Designing a minibinder against TsaE

A binder for this site on TsaE, the tRNA threonylcarbamoyladenosine biosynthesis protein from Flavobacteriales, faces a mixed surface. Nonpolar side chains lie among acidic ones and beside a loop with exposed backbone. Covering nonpolar surface is generally favorable, but a polar group that loses its water needs a new partner.

Target sequence: MNSEPLEITYKLSELDTVSRQIINFCAHKVVLINGKMGAGKTTLIKSLVKTLGSTDNVSSPTFSLVNEYQAGTEKIFHFDFYRIKHIEEALDMGFEEYLDQNAQVYIEWPDVVLPLIPKSYSQVNIENTNSEIRKCTVINS

Starting binder, 67 residues: PSREALLRALERARAADPSIDEARARRALEAWLAERGPLIEDADLGRFSPEIAVRFVRFMLRNYGNQ

Predicted structure:
């Protein structure tokens, strides 16, 4: 179990390599993807989902708040809570039941659902340096 | 949130799902409150419908109900 963070500075052209490092480092299937608007959260999730073996098109979820992708026999759930203001909206769509499926989960804009996140989760914090370069910090809780 | 608001949400959940064990659920809520409580307010709990309260309490039991 790695208790120290992984820190990677990367160009967008290196994203697939970075995704492998992130997948190998994350100890937990529930992964929070943090960053400001435009930080590259969905772009990273596209690469992560591809690296896990999915051929599905990846985009930010719409009104359903969740997209499901298939990677072989495994499911991947991709949440984006940007548009909701209250935790009951997540409970109303059954967010807690998705977490019970023991599938890979990526969550953008997770603040509103933090009270519902299990004790054991990973997080990726993305910071812009400029239009081409990103820095991410990966932490296992 | 206040313990009073949590207990009201628990009673709302138990009215909708009587199979929820009060003592076990109360212990789970206390454990959750110690770790995640600052992330939610009384107003949030006050908005819970009976069905939402049940989902919340079941989450608590699953994730904080084992001592």
């Amino acid at each position: 179990m790695n208790s120290e963070p992984l820190e990677i500075t990367y160009k967008l052209s290196e994203l697939d390599t970075v995704s492998r490092q992130i997948i190998n480092f994350c100890a937990h299937k529930v992964v929070l993807i943090n960053g400001k608007m435009g930080a590259g959260k969905t772009t990273l999730i596209k690469s992560l989902v591809k690296t896990l073996g999915s051929t599905d098109n990846v985009s930010s979820p719409t009104f359903s708040l969740v997209n499901e992708y298939q990677a072989g026999t495994e499911k991947i759930f991709h949440f984006d809570f940007y548009r909701i203001k209250h935790i009951e909206e997540a409970l109303d769509m059954g967010f807690e039941e998705y977490l019970d499926q023991n599938a890979q989960v990526y969550i953008e804009w997770p603040d509103v659902v933090l009270p519902l996140i299990p004790k054991s989760y990973s997080q990726v914090n993305i910071e812009n340096t400029n239009s081409e370069i990103r820095k991410c910090t990966v932490i296992n809780s | 949130p206040s313990r009073e608001a949590l207990l009201r949400a628990l009673e709302r959940a138990r009215a909708a799902d009587p199979s929820i064990d009060e003592a076990r659920a109360r212990r789970a809520l206390e454990a959750w409150l110690a770790e995640r409580g600052p992330l939610i307010e009384d107003a949030d709990l006050g908005r819970f419908s009976p069905e939402i309260a049940v989902r919340f309490v079941r989450f608590m039991l699953r994730n904080y109900g084992n001592q």

No binder described here has been made or tested, and all structures and binding effects are computed predictions.

The target's I87, L91, L114, P115 and L116 form the nonpolar part of the site, and its E88, D92, E96, E97 and D100 supply negative charge. Its loop runs through I117, P118 and K119. Each variant is compared with the parent, meaning the best design so far.

1. The R47->T variant is predicted to be a weaker binder than the parent. In binder helix 3, R47 lies against the target's H86 and E88, hydrogen bonding to the histidine and forming a salt bridge with the glutamate. Short, uncharged threonine only grazes E88, which probably explains the loss. Binder R55 also loses its packing against target E96.

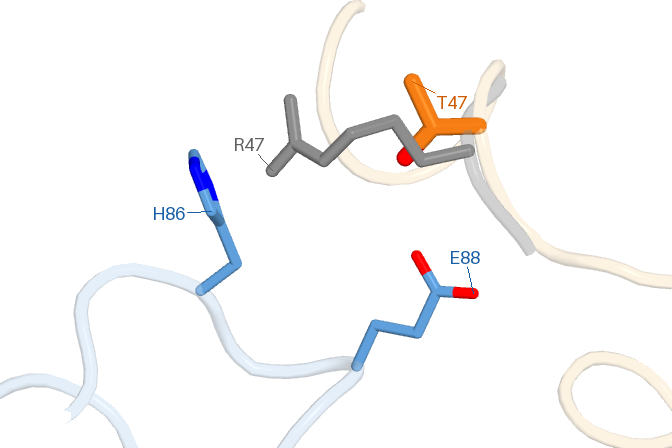
R47->T beside target H86 and E88, with the old side chain in gray, the new one in orange and target residues in blue. Here and below, any dashes link polar atoms that lie close in one sampled model; the text follows the consensus of the predictions, so the two can differ.

2. R47->Y is a predicted loss for binding. Tyrosine is longer than threonine, yet it too makes only glancing contact with target E88, and binder E35 no longer rests against target K119. Size alone apparently cannot replace arginine's charge and hydrogen bonding, and R47 stays.

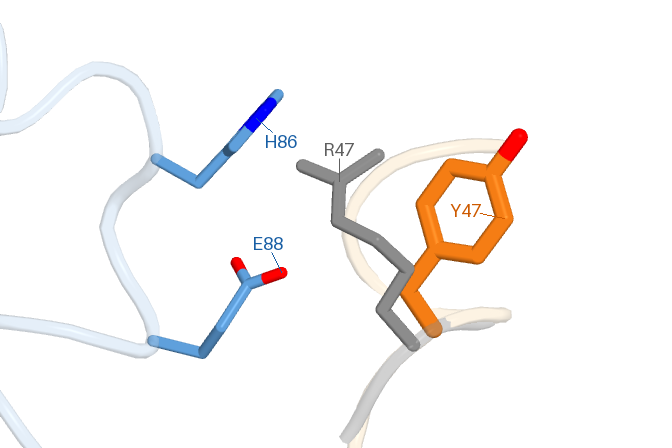
R47->Y with target H86 and E88.

3. With R55->W, the binder is expected to grip the target far worse. R55, in binder helix 4, lies across target L91 and E96 and forms salt bridges with E96 and E97. The variant cannot be placed reliably on the target, so its contacts are unknown. A bulky, neutral ring is plausibly a poor partner for these acids.

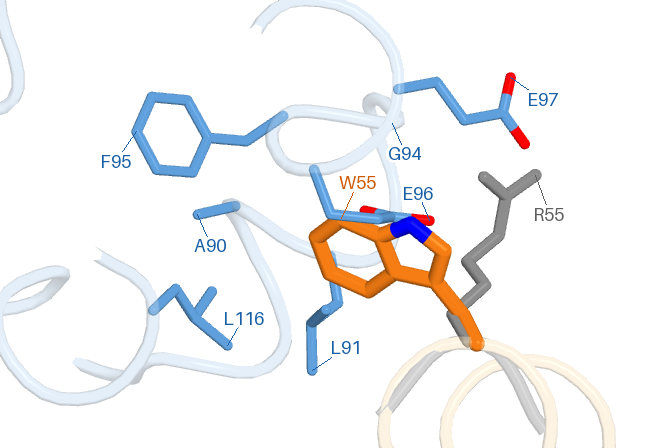
R55->W laid onto the parent's pose, near target L91, E96, E97 and L116.

4. The W32->F variant is modelled as a stronger binder than the parent. In binder helix 2, tryptophan donates a hydrogen bond to the backbone of target P115, whereas phenylalanine only brushes that residue. Elsewhere, binder D44 gains contact with target I87. The smaller ring may let the binder settle more favorably, outweighing the lost bond. This variant becomes the parent.

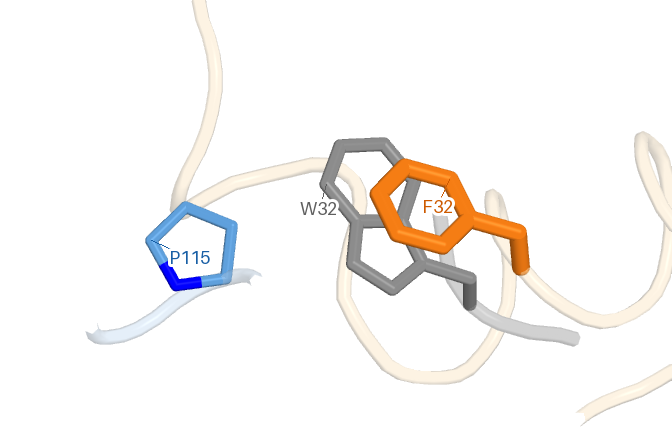
W32->F next to target P115.

5. D44->S is a computed loss for binding. D44, in binder helix 3, rests against target I87 and sits near the like charge of target E88. Serine removes that apparent repulsion but only skims target H86, I87 and E88. The aspartate's fit, or its effect on the binder's own shape, may be worth more than the repulsion costs.

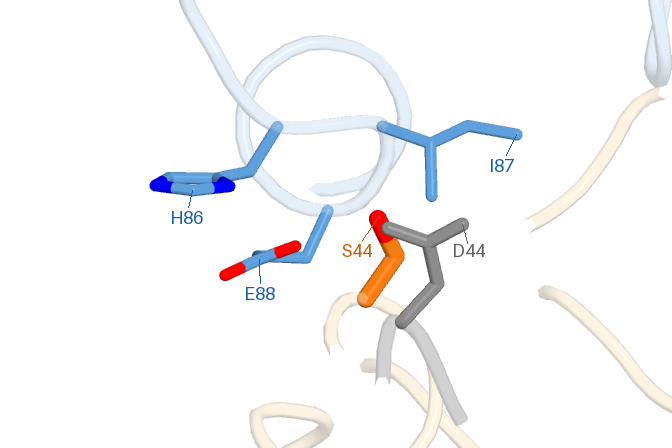
D44->S with target H86, I87 and E88.

6. With L39->K, the predicted grip on the target is worse. At this position in binder helix 2, both side chains lie against target L114 and P115, but in the variant binder F56 loses contact with target L91. Lysine probably suits the nonpolar patch less well because it is flexible and carries a charge that prefers water.

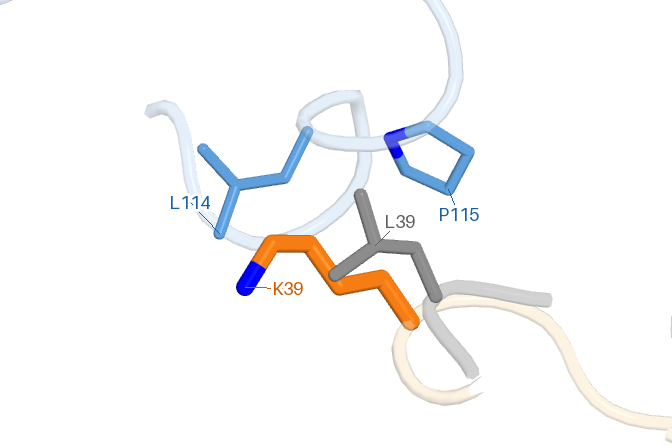
L39->K against target L114 and P115.

7. The R55->Q variant is predicted to be a far weaker binder than the parent. In this parent, R55 covers target L91, hydrogen bonds to its backbone and pairs with target E96 and E97. Glutamine keeps only faint contact with target L91, D92 and E96. Since both an aromatic and a neutral polar replacement fare badly, the position seems to need a positive charge with long reach.

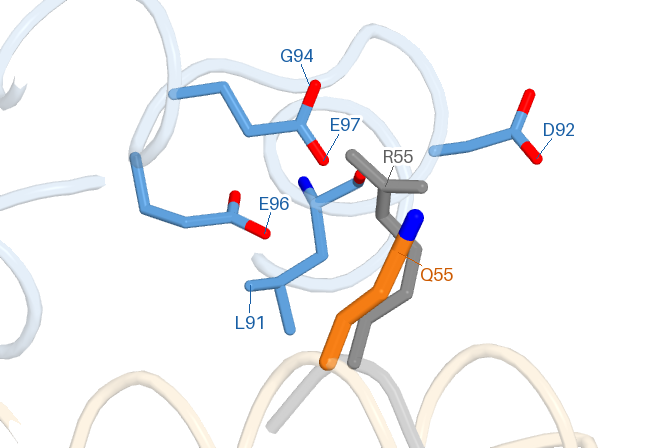
R55->Q among target L91, D92, E96 and E97.

8. R24->L is predicted to be binding-neutral. Position 24 lies in binder helix 2, and neither side chain has a lasting contact with the target. Even a sharp change in chemistry can matter little away from the interface. The parent keeps R24.

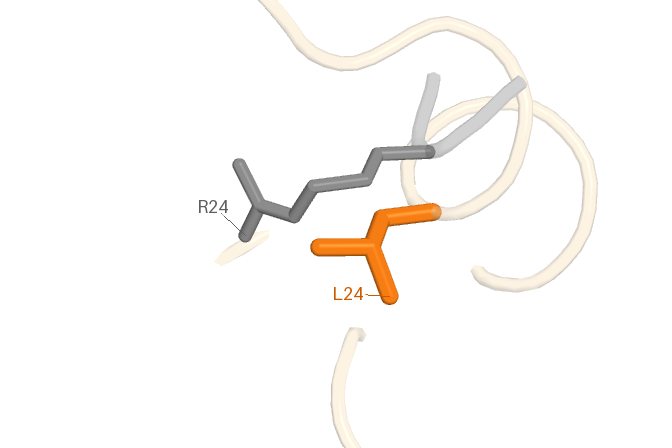
R24->L, with no target residue close enough to draw.

9. With R62->H, the binder is expected to grip the target about the same. In binder helix 4, arginine's salt bridge with target D100 gives way to a hydrogen bond from histidine to the same residue. One polar interaction appears to stand in for the other, and the change is not carried forward.

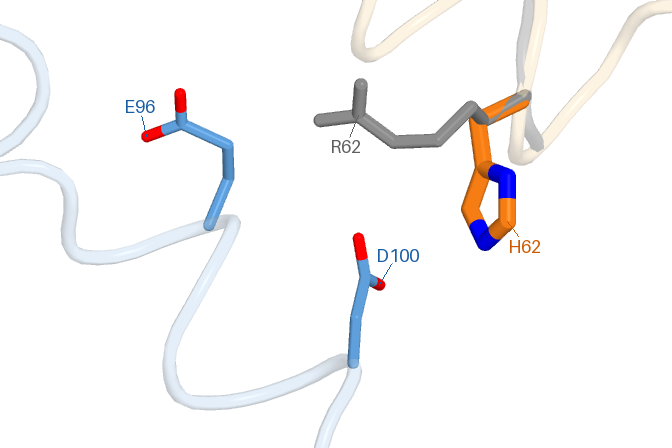
R62->H near target E96 and D100.

10. The E41->S variant is computed to be a stronger binder than the parent. Neither residue at this binder loop position makes steady contact with the target, so the contacts do not explain the gain. Removing a negative charge might ease long-range repulsion from the acidic site, or serine might suit the loop better. The new parent carries F32 and S41.

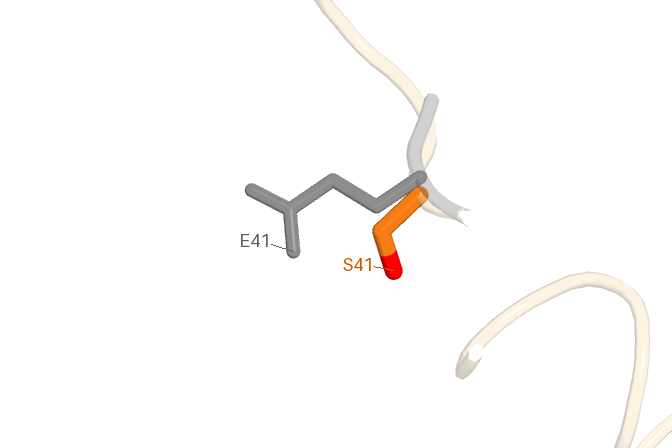
E41->S, with no target residue near enough to show.

11. D44->M is a large predicted loss for binding. Methionine keeps the contact with target I87 and removes the like charge near target E88, so the contacts give no reason for the drop. Taken with the serine variant, this suggests that aspartate has another role, perhaps in stabilizing binder helix 3.

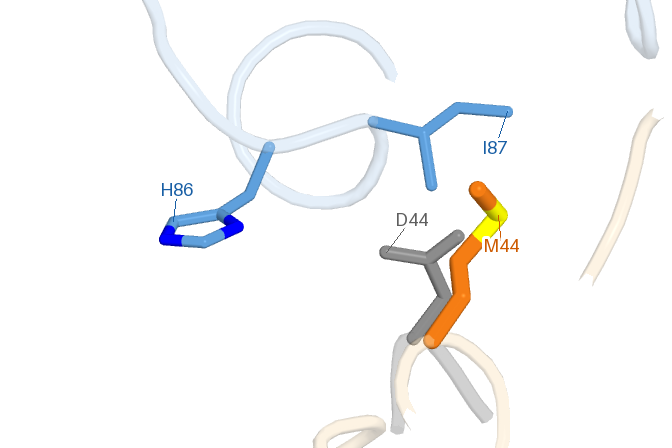
D44->M beside target H86 and I87.

12. With L39->W, the modelled grip on the target is far worse. Tryptophan still meets target L114 and P115, and binder R36 and Y64 even gain packing against target P115 and K119, respectively. Added contact need not mean a better fit: the large ring may crowd a patch that leucine covers comfortably.

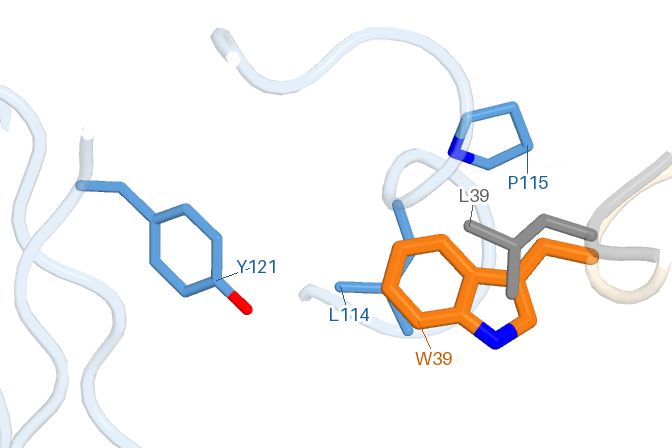
L39->W with target L114, P115 and Y121.

13. The I40->L variant is essentially no different from the parent in predicted binding. From this binder loop, isoleucine touches target I87, and leucine reaches target P115 as well. Binder F56, however, loses its contact with target L91. These shifts may offset each other, and I40 stays.

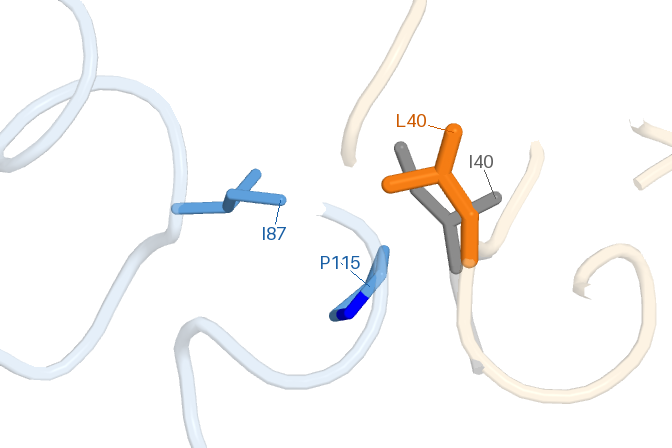
I40->L with target I87 and P115.

14. I52->F is a large computed loss for binding. I52, in binder helix 4, nestles against target E88, L91 and D92. No dependable bound arrangement emerges for the variant, so there are no new contacts to compare. A reasonable inference is that the space fits a compact, branched side chain and has little room for a ring.

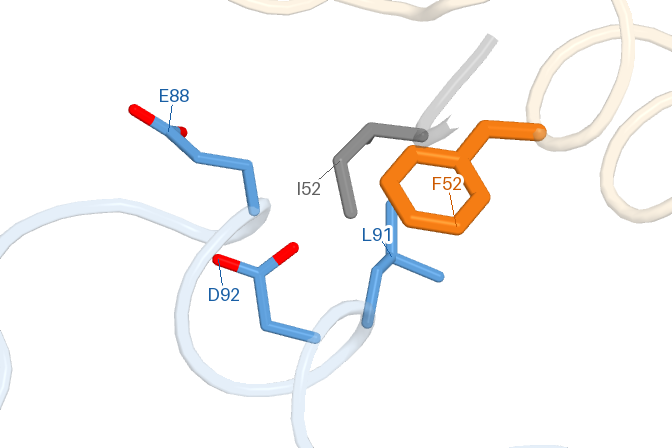
I52->F near target E88, L91 and D92.

15. With R36->Y, the binder is predicted to grip the target far worse. From binder helix 2, R36 hydrogen bonds to the backbone of target I117 and P118. Tyrosine keeps a bond to I117 but loses that to P118, while it and binder F59 both gain contact with target P115. The new packing seems a poor exchange for a flexible side chain that can donate hydrogen bonds along the loop.

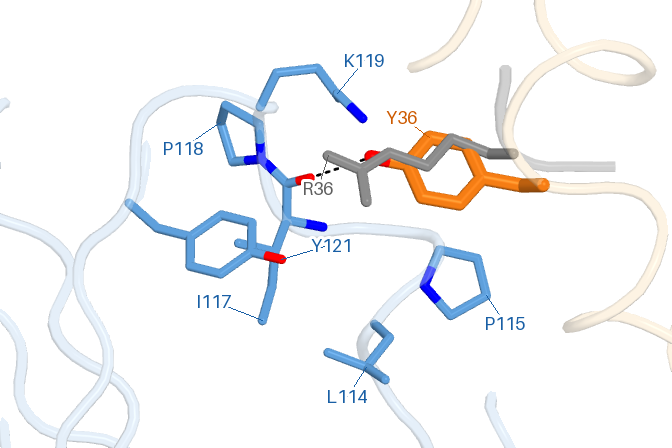
R36->Y beside target L114, P115, I117 and P118.

16. The F59->Q variant is predicted to be a far stronger binder than the parent. In binder helix 4, phenylalanine simply rests on target L116. Glutamine keeps that contact, hydrogen bonds to the L116 backbone and also lies against target E96. Nearby, binder N63 gains hydrogen bonds to the backbone of target L116 and I117. Binder Y64 gains packing against target K119 as binder E35 loses it, and binder F48 and F56 lose contact with target L91. Satisfying the exposed backbone probably outweighs the lost packing. Q59 joins F32 and S41 in the parent.

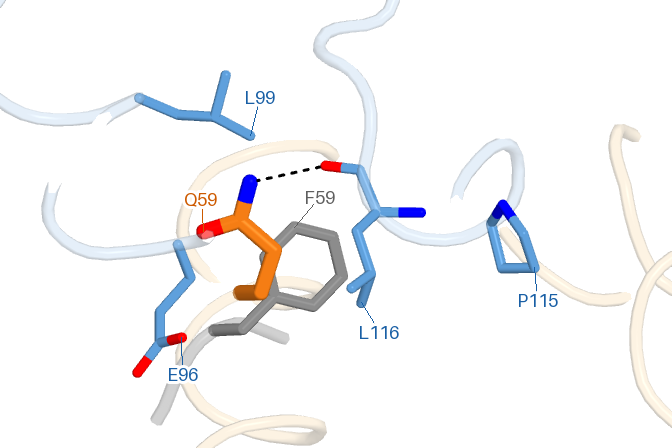
F59->Q among target E96, L99, P115 and L116.

17. R36->M is a predicted loss for binding. In this parent, R36 hydrogen bonds to the backbone of target L114, I117 and P118. Methionine is flexible but has no side-chain donor, and it only grazes L114. Together with the tyrosine variant, this points to arginine's guanidinium group as the useful feature.

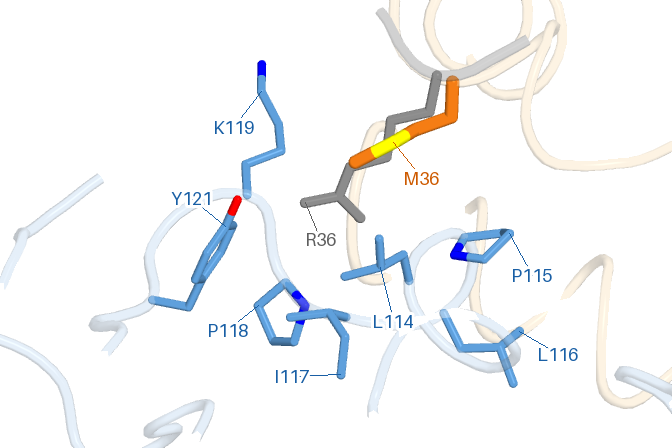
R36->M along target L114 through K119, with Y121.

18. With I40->L, now made in the parent carrying Q59, the expected grip on the target is about the same. Leucine again keeps the contact with target I87 and adds target P115. The position appears to accept either isomer, and the parent is retained.

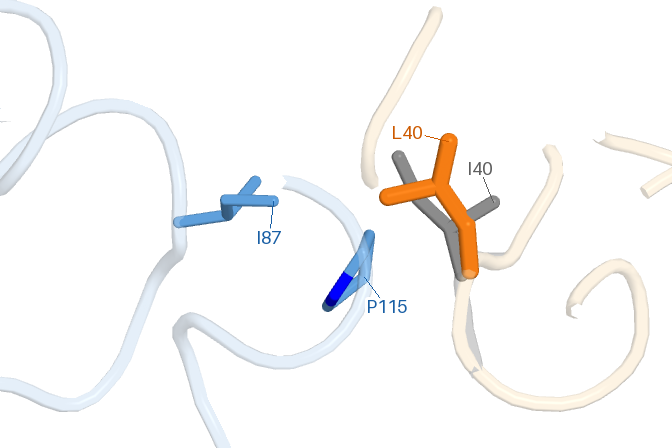
I40->L beside target I87 and P115.

The best design is variant 16, which combines W32->F, E41->S and F59->Q. It is predicted to bind far better than the starting design, and its interface is modelled with confidence.

Final sequence: PSREALLRALERARAADPSIDEARARRALEAFLAERGPLISDADLGRFSPEIAVRFVRQMLRNYGNQ

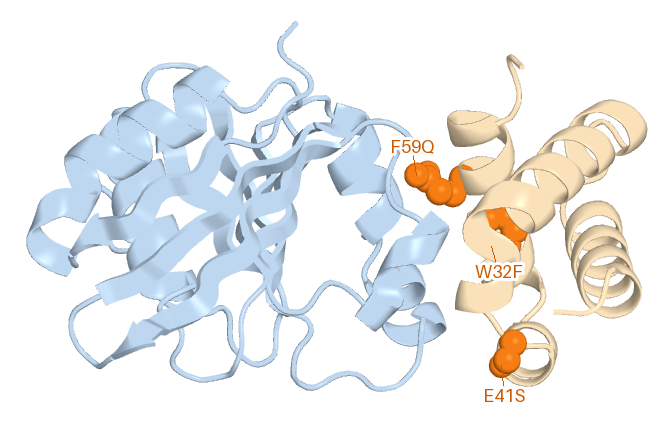
The final complex, with the target in pale blue, the binder in pale orange and the side chains that differ from the start as orange spheres.

The predictions favor a binder that gives the target's polar groups suitable partners. The target backbone from L114 to P118 takes hydrogen bonds from binder R36 and Q59, supported by N63, which is not varied here. The acidic residues favor long, positive side chains: binder R47 for target E88 and neighboring H86, and binder R55 for target E96 and E97. Target D100 accepts either arginine or histidine at binder position 62.

For the nonpolar contacts, the predictions favor moderate size: leucine at binder position 39 against target L114 and P115, isoleucine at 52 against target L91, isoleucine or leucine at 40 against target I87, and phenylalanine over tryptophan at 32 beside target P115. They also favor serine at binder position 41 and aspartate at 44, for reasons the contacts leave open. The changes to avoid in the binder are large rings at 39 or 52, lysine at 39, and neutral replacements for the arginines at 36, 47 and 55.